Substitutions in a minibinder against a GNAT family acetyltransferase

The target is a GNAT family acetyltransferase from Eubacteriales.

Target sequence: MEFTHAFYDALPPEAAAIRQAVFVEEQGFQEEFDAIDRHALHLLLFADGRPVGTLRAFTEDGGTRWHIGRVAVIQSARQLHLGRRMMDLAEAELRRRGAAGIEVSAQCRVQPFYEKCGFTSVGEVYLDEFCPHIRMVKEL

Starting binder sequence: GDEKLVKEIEKLHKKVKKKFEKRLKERYGEDDFEYLSPEDQILDQIVFGTPVFLRQGKKMKSKKKQRKLYEKVLKDLKKVLKILN

Structure prediction before any mutation:
């Protein structure tokens, strides 16, 4: 299995389709797409040319601190550590762009995943569409 | 607030959270973004949401409403423990 990836300055249809399947259809989130999608950097991960995962990254301070979100892997491609692969790819790209730090709004159930990626939790648990979340940060 | 009830919730929550995390690992793995069954979504909200509910209770001005919230949290955690056992 051969992996390739690409970054996009606008939301690709393939990334929208993955997010629709994972967050809306599987997880039941209602307000998945927002205005940030128009300004975010989007990653697509391909396995043998087929899109299997995505994330988005955005900054509101001119590139010093970036937020990564909407991290998703299609069900058939899970158990291959592709979430970690995508986070590593995104981190490398954000470092190249001069980022000093990355933050995520992590579902609490996947906090251990982000800890393995080098993130540390900050602040208190909060609810987003009734789903428990925690802010996590990684300094670069 | 009601310190005895809060301590009881925190003790039960620690036990229930550990059991629920084991269930999540067994059903969904550790390193991938698996979606949860409808039942597990409800358990997730109760288990990982407990700190939020305790914090909301601390901010309540009405001791009657605070106790009612804490009693609901404890009741929900007991139900989750029963499901996980």

Every structure and binding outcome here is a computer prediction, resting on a model's assessment of the interface rather than on measurement.

1. Q: Binder L36 rests against target R109, binder D44 grazes target R109, C131 and P132, and binder F53 grazes target L127. Do L36G, D44N and F53S together push predicted affinity up or down? A: Neither, it seems, so the starting binder remains the parent sequence. N44 settles against target R109 as G36 leaves it, S53 has no stable partner, and binder F33 and Y35 each lose an interaction. Gains and losses may cancel.

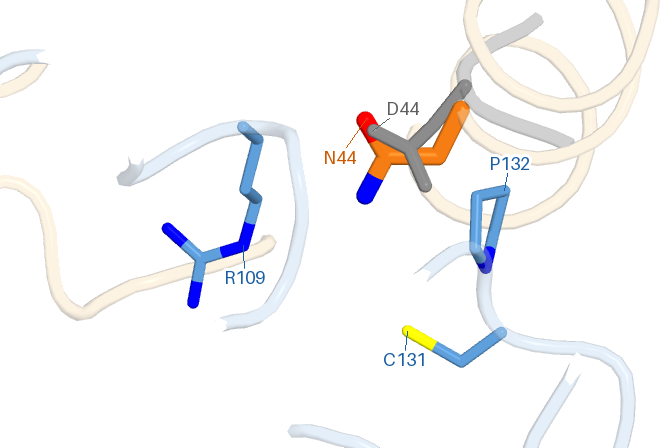
D44N beside target R109, C131 and P132, with the old side chain gray, the new one orange and target residues blue. The close-ups each come from a single predicted structure, whose polar contacts are dashed; the description keeps to bonds found in a majority of the models.

2. Q: Binder L36 meets target R109, binder Q45 meets target F130, and binder F48 lies against target C108, R109 and P132. How does predicted affinity change with L36A, Q45T and F48I? A: It falls. The model cannot place this variant reliably. Shrinking three contacting side chains probably removes useful packing, though no single substitution can be blamed.

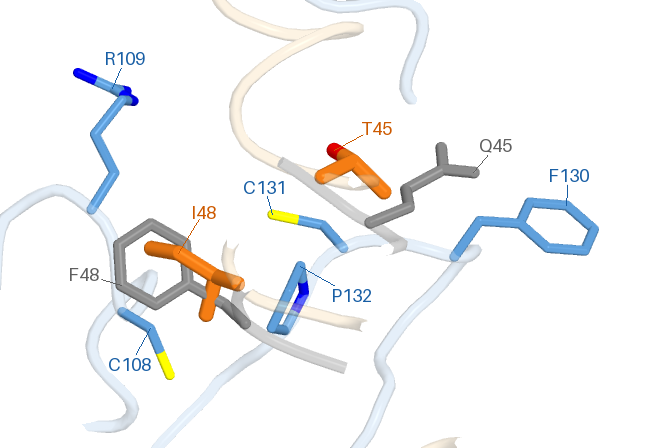
F48I and Q45T with target C108, R109, F130, C131 and P132.

3. Q: D44, in the binder's second helix, only brushes target R109, C131 and P132. What verdict would you give D44L? A: Unfavourable; predicted binding goes down. No dependable bound arrangement emerges, so we can only infer that this position at the edge of the contact prefers a polar side chain.

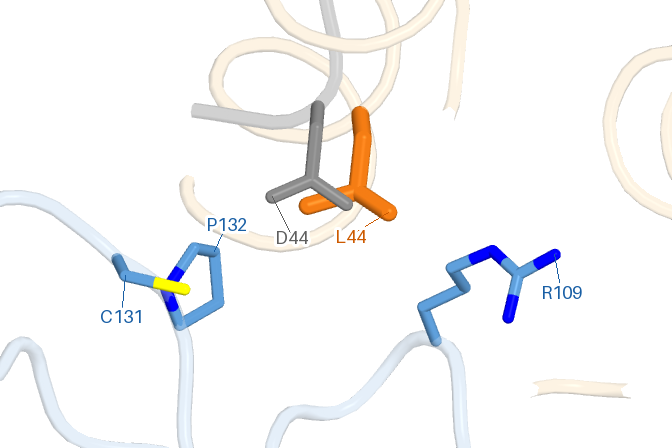
D44L with target R109, C131 and P132.

4. Q: Next along that helix, binder Q45 leans on target F130. Is there any binding benefit from Q45L? A: Yes, a predicted benefit, and Q45L enters the parent sequence. The leucine lies against target L127 and P132. These nonpolar neighbours probably suit a hydrocarbon side chain better than glutamine's amide, which is costly to bury without a hydrogen-bonding partner.

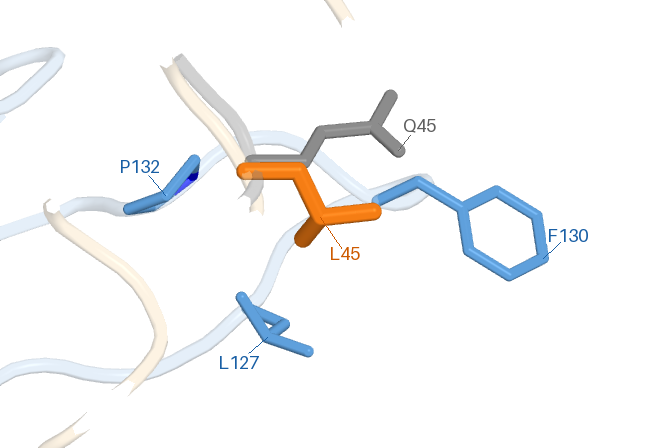
Q45L with target L127, F130 and P132.

5. Q: In the binder's loop, D32 hydrogen-bonds to target Q79, while E34 now only skims target R78, Q79 and R109. Binder D44 brushes target R109, C131 and P132. Which way would you expect D32G, E34D and D44N to move affinity? A: Up, the model predicts, and all three join the parent sequence. The G32 backbone hydrogen-bonds to target R109, D34 forms a salt bridge with target R78, and binder F33 gains target V73. N44 keeps the same light contacts. Flexible glycine and shorter aspartate may seat the loop better, but the credit belongs to the set.

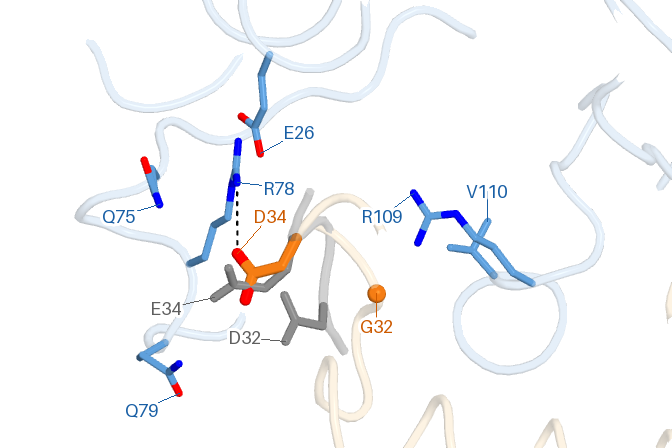
D32G and E34D with target residues including R78, Q79 and R109.

6. Q: Binder D34 now pairs its charge with target R78. Can you describe the change in predicted affinity from D34S? A: Predicted affinity falls. S34 makes a backbone hydrogen bond to target R109, but the salt bridge disappears. Binder F33 also loses target V73 and R78, and binder D31 loses its hydrogen bond to target H81. The charge pair may help hold the loop in place.

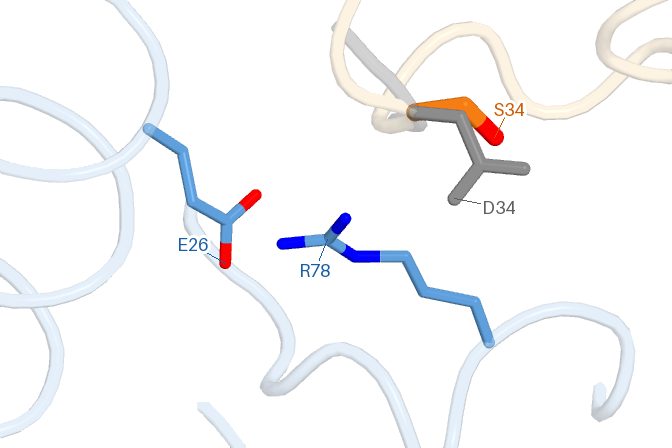
D34S with target E26 and R78.

7. Q: Binder D34 bridges to target R78, binder N44 skims target R109, C131 and P132, and D76, in the binder's third helix, has no lasting target contact. How would you judge D34E, N44T and D76N? A: Very unfavourable; predicted binding drops sharply. E34 only grazes target R78 and R109, T44 grazes target P132, and N76 stays unengaged. Binder F33 loses target V73. Glutamate keeps the charge, but its extra length may fit this loop poorly; the other substitutions could also contribute.

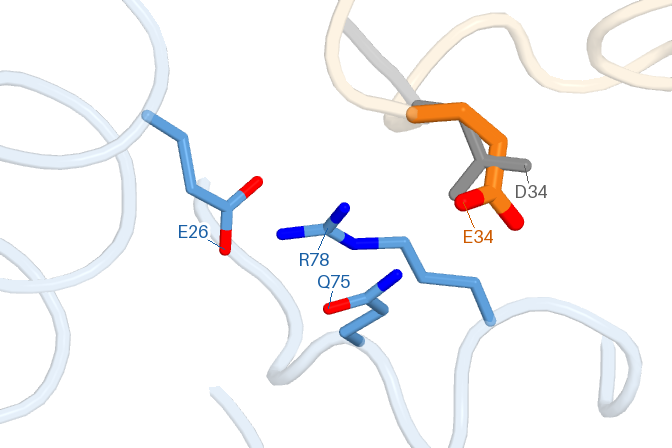
D34E with target E26, Q75 and R78.

8. Q: The ring of binder F48, in the second helix, covers target C108, R109 and P132. Does F48A offer any binding benefit? A: None. It is predicted to be a severe liability, and the model finds no convincing placement. Alanine removes the whole ring, which suggests that this aromatic packing anchors the helix.

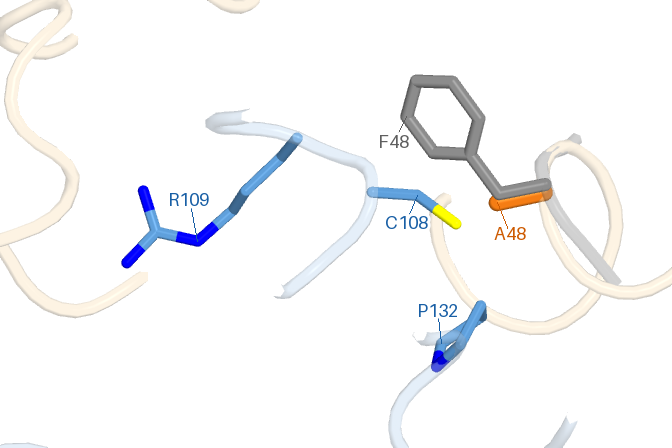
F48A with target C108, R109 and P132.

9. Q: E30, in the binder's loop, forms a salt bridge with target K116. In your opinion, does E30D send predicted affinity up or down? A: Down. D30 keeps the salt bridge, while binder Y28 gains a backbone hydrogen bond to target Q79 and binder D31 loses its bond to target H81. These contacts do not clearly explain the decline.

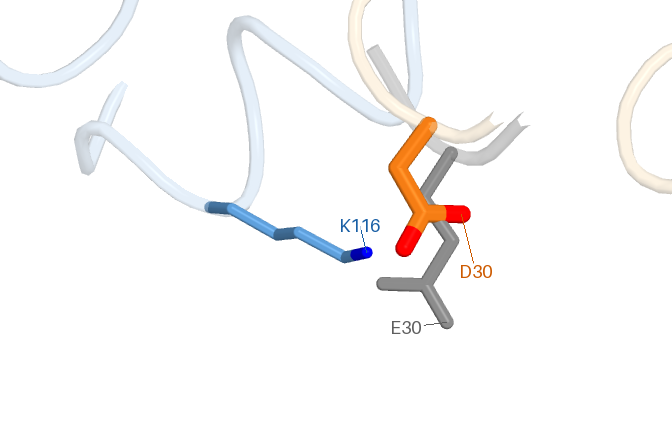
E30D with target K116.

10. Q: Binder Y35, also in the loop, rests on target E26. What happens to predicted affinity with Y35P? A: It rises, and Y35P is carried into the parent sequence. P35 still rests on target E26, while binder D31 loses target H81 and binder F33 loses target F113. With no added contact to explain the gain, one possibility is that proline's constrained backbone holds the loop near its bound shape.

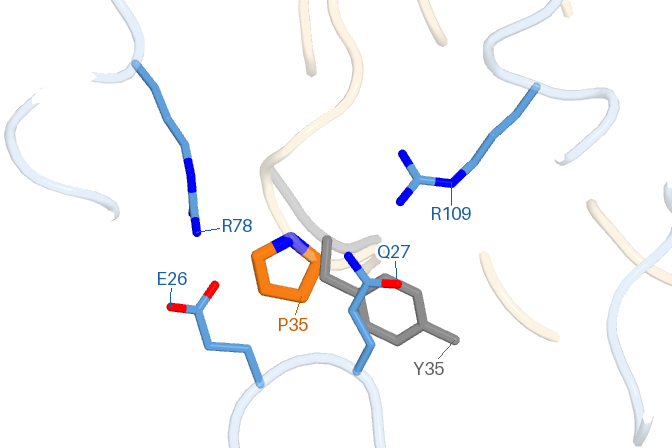
Y35P with target E26, Q27, R78 and R109.

11. Q: Binder D34 now has both a salt bridge to target R78 and a backbone hydrogen bond to target R109. What is your verdict on D34G? A: Unfavourable; modelled binding weakens. G34 keeps the backbone bond and binder F33 regains target F113, but the salt bridge is gone. As with serine, the missing carboxylate is the likely cost.

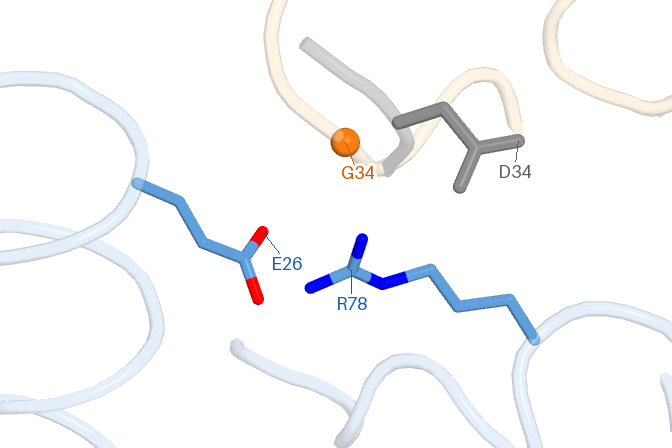
D34G with target E26 and R78.

12. Q: The backbone of binder G32 bonds to target R109, and binder F48 covers target C108, R109 and P132. R55, in the binder's second helix, lies along target E124 in a salt bridge and hydrogen-bonds to the backbone of target V125. Any binding benefit from G32Y, F48Y and R55A? A: None; the set is a predicted liability. Y48 keeps the ring's contacts and Y32 trades the backbone bond for packing against target V110, but A55 holds nothing. Binder D31 and P35 lose target F113 and E26, respectively. Either the lost arginine or the disturbed loop could be responsible.

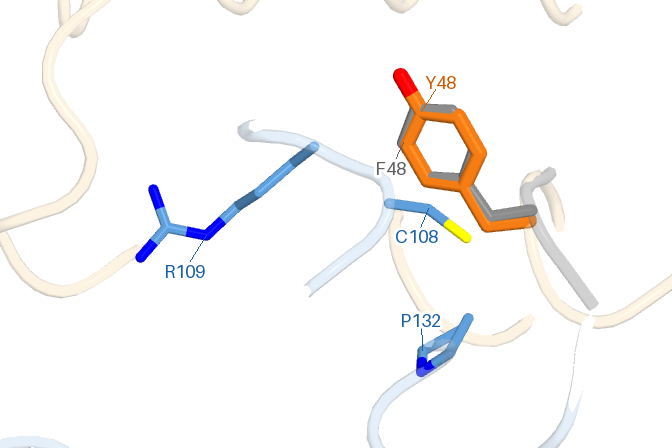
F48Y with target C108, R109 and P132.

13. Q: Binder D31 touches target F113, binder F33 nestles among target V71, A72, V73, R78 and G83, and binder Q41, in the second helix, has no regular target partner. Do D31L, F33E and Q41Y raise or lower predicted affinity? A: They lower it. L31 takes over much of the ring's site, meeting target V71, V73, G83 and F113. E33 lies against target V22, A72 and R78, with hydrogen bonds to target Q27 and V73, and Y41 skims target E129 and F130. Target K116 loses its salt bridge to binder E30 and has the like-charged binder K25 nearby. The new contacts apparently cannot repay the lost ring and poorer charge pairing.

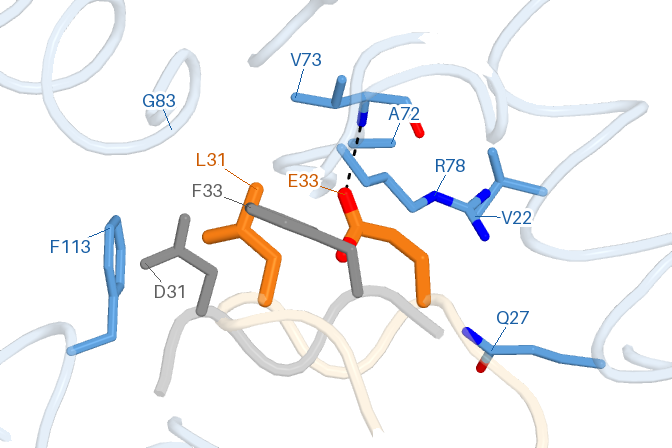
F33E and D31L with target V22, Q27, A72, V73, R78, G83 and F113.

14. Q: Binder L36 meets target R109, binder L45 meets target L127, and binder F48 covers target C108, R109 and P132. How does predicted affinity respond to L36D, L45M and F48W? A: It falls steeply, and the placement is too uncertain for us to read contacts. Tryptophan may be too bulky here, although replacing the two leucines could matter as well.

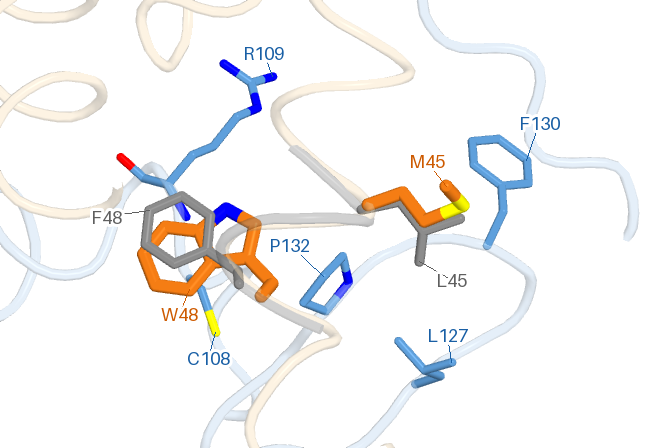
F48W and L45M, laid onto the parent sequence's pose, with target C108, R109, L127, F130 and P132.

15. Q: Take binder F48 again, against target C108, R109 and P132. What verdict does F48Y earn alone? A: Neutral; predicted binding is about flat, and the parent sequence keeps F48. Tyrosine makes the same contacts, so the six-membered ring seems to be what counts. This also points to G32Y, R55A or both as the cost in variant 12.

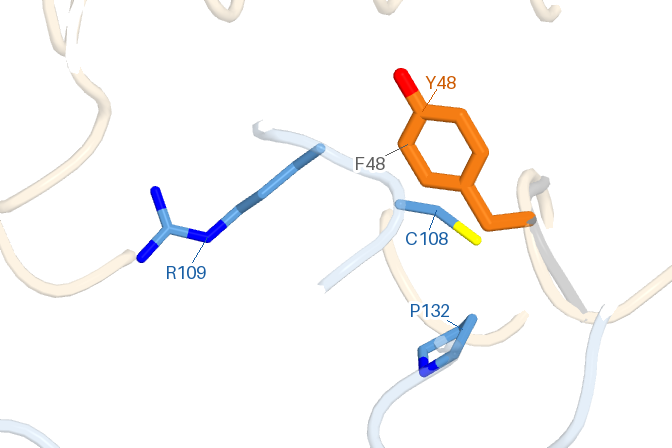
F48Y alone with target C108, R109 and P132.

16. Q: Binder N44 lightly touches target R109, C131 and P132. Would N44L bring any binding benefit? A: No, it is a predicted liability. L44 presses against target R109 and P132, while binder F48 loses its contact with that arginine. Leucine may compete with the ring for space, which would also fit the result for D44L.

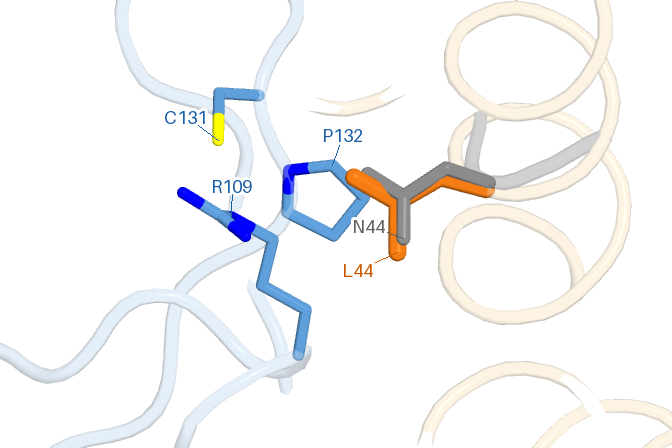
N44L with target R109, C131 and P132.

17. Q: Binder G32 and D34 make backbone hydrogen bonds to target R109, D34 also pairs with target R78, and binder R55 engages target E124 and V125. Is predicted affinity pushed up or down by G32D, D34F and R55K? A: Far down. D32 has no stable contact. F34 keeps its backbone bond and lies against target R78 without a salt bridge. K55 still pairs with target E124 but loses the bond to target V125. These polar losses probably add up, though their shares cannot be separated.

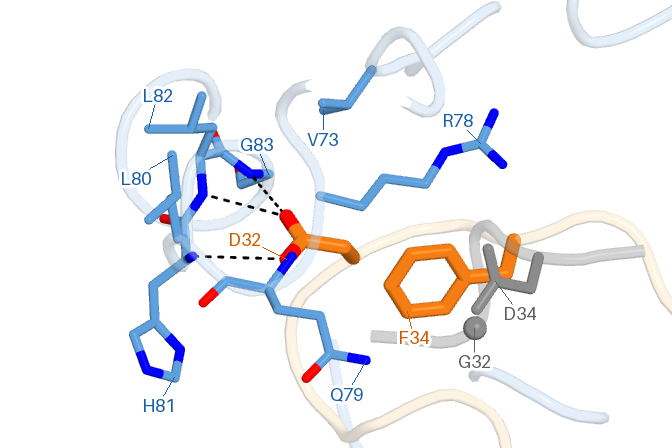
D34F and G32D with target residues including V73, R78, Q79 and H81.

18. Q: Binder P35 sits against target E26. How would you describe the change in predicted affinity with P35H? A: It falls a long way, even though H35 still touches target E26 and adds a hydrogen bond to its backbone. Losing proline's rigidity may contribute, but the contacts do not explain so large a drop.

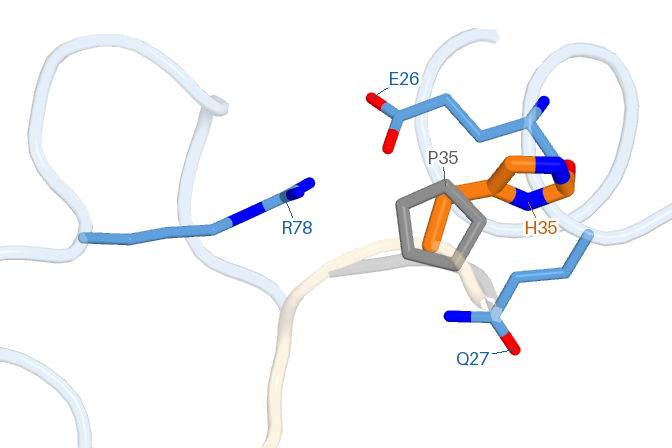
P35H with target E26, Q27 and R78.

19. Q: G49, in the binder's second helix, just reaches target P132. What verdict would you give G49S? A: Unfavourable; computed binding goes down. S49 brushes target L127 and P132, while binder L45 loses its packing against that leucine. Even a small side chain may keep the helix from sitting close.

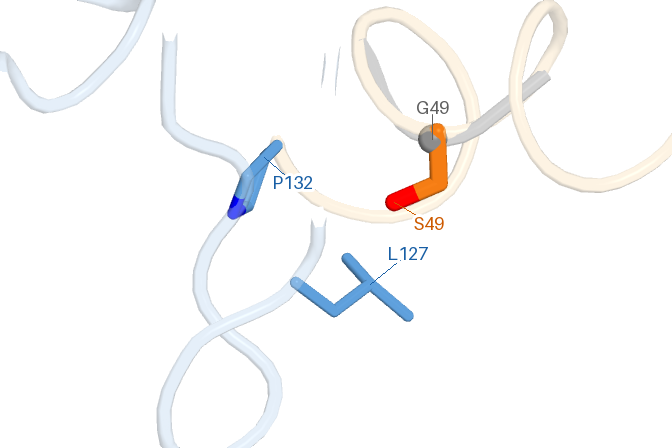
G49S with target L127 and P132.

The best design overall is variant 10, which carries D32G, E34D, Y35P, D44N and Q45L. Its interface is confidently modelled, and its predicted binding is far better than that of the starting binder.

Final binder sequence: GDEKLVKEIEKLHKKVKKKFEKRLKERYGEDGFDPLSPEDQILNLIVFGTPVFLRQGKKMKSKKKQRKLYEKVLKDLKKVLKILN

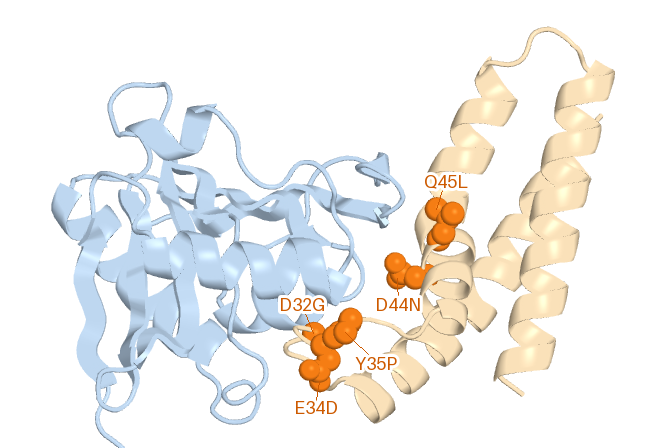
The whole final complex, with the target pale blue, the binder pale orange and side chains that differ from the start as orange spheres.

What does this target want from a binder? Along the binder's second helix, the predictions favour phenylalanine or tyrosine at 48, against target C108, R109 and P132, and leucine at 45, against target L127. Nearby, they prefer polar asparagine or aspartate to leucine at 44, and glycine to serine at 49. Binder V52 lies against target V125, Y126 and L127, and binder R55 engages target E124 and V125, although V52 is never varied and R55 changes only in combinations.

In the binder's loop, the predictions favour glutamate at 30 for target K116, aspartate at 34 for target R78, and proline at 35 beside target E26. Combined substitutions give weaker support for glycine at 32, bonded to target R109, and phenylalanine at 33, among target V71, A72 and V73. The predictions argue against stripping the ring from binder position 48, crowding its neighbours, removing the charge at 34 or placing histidine at 35.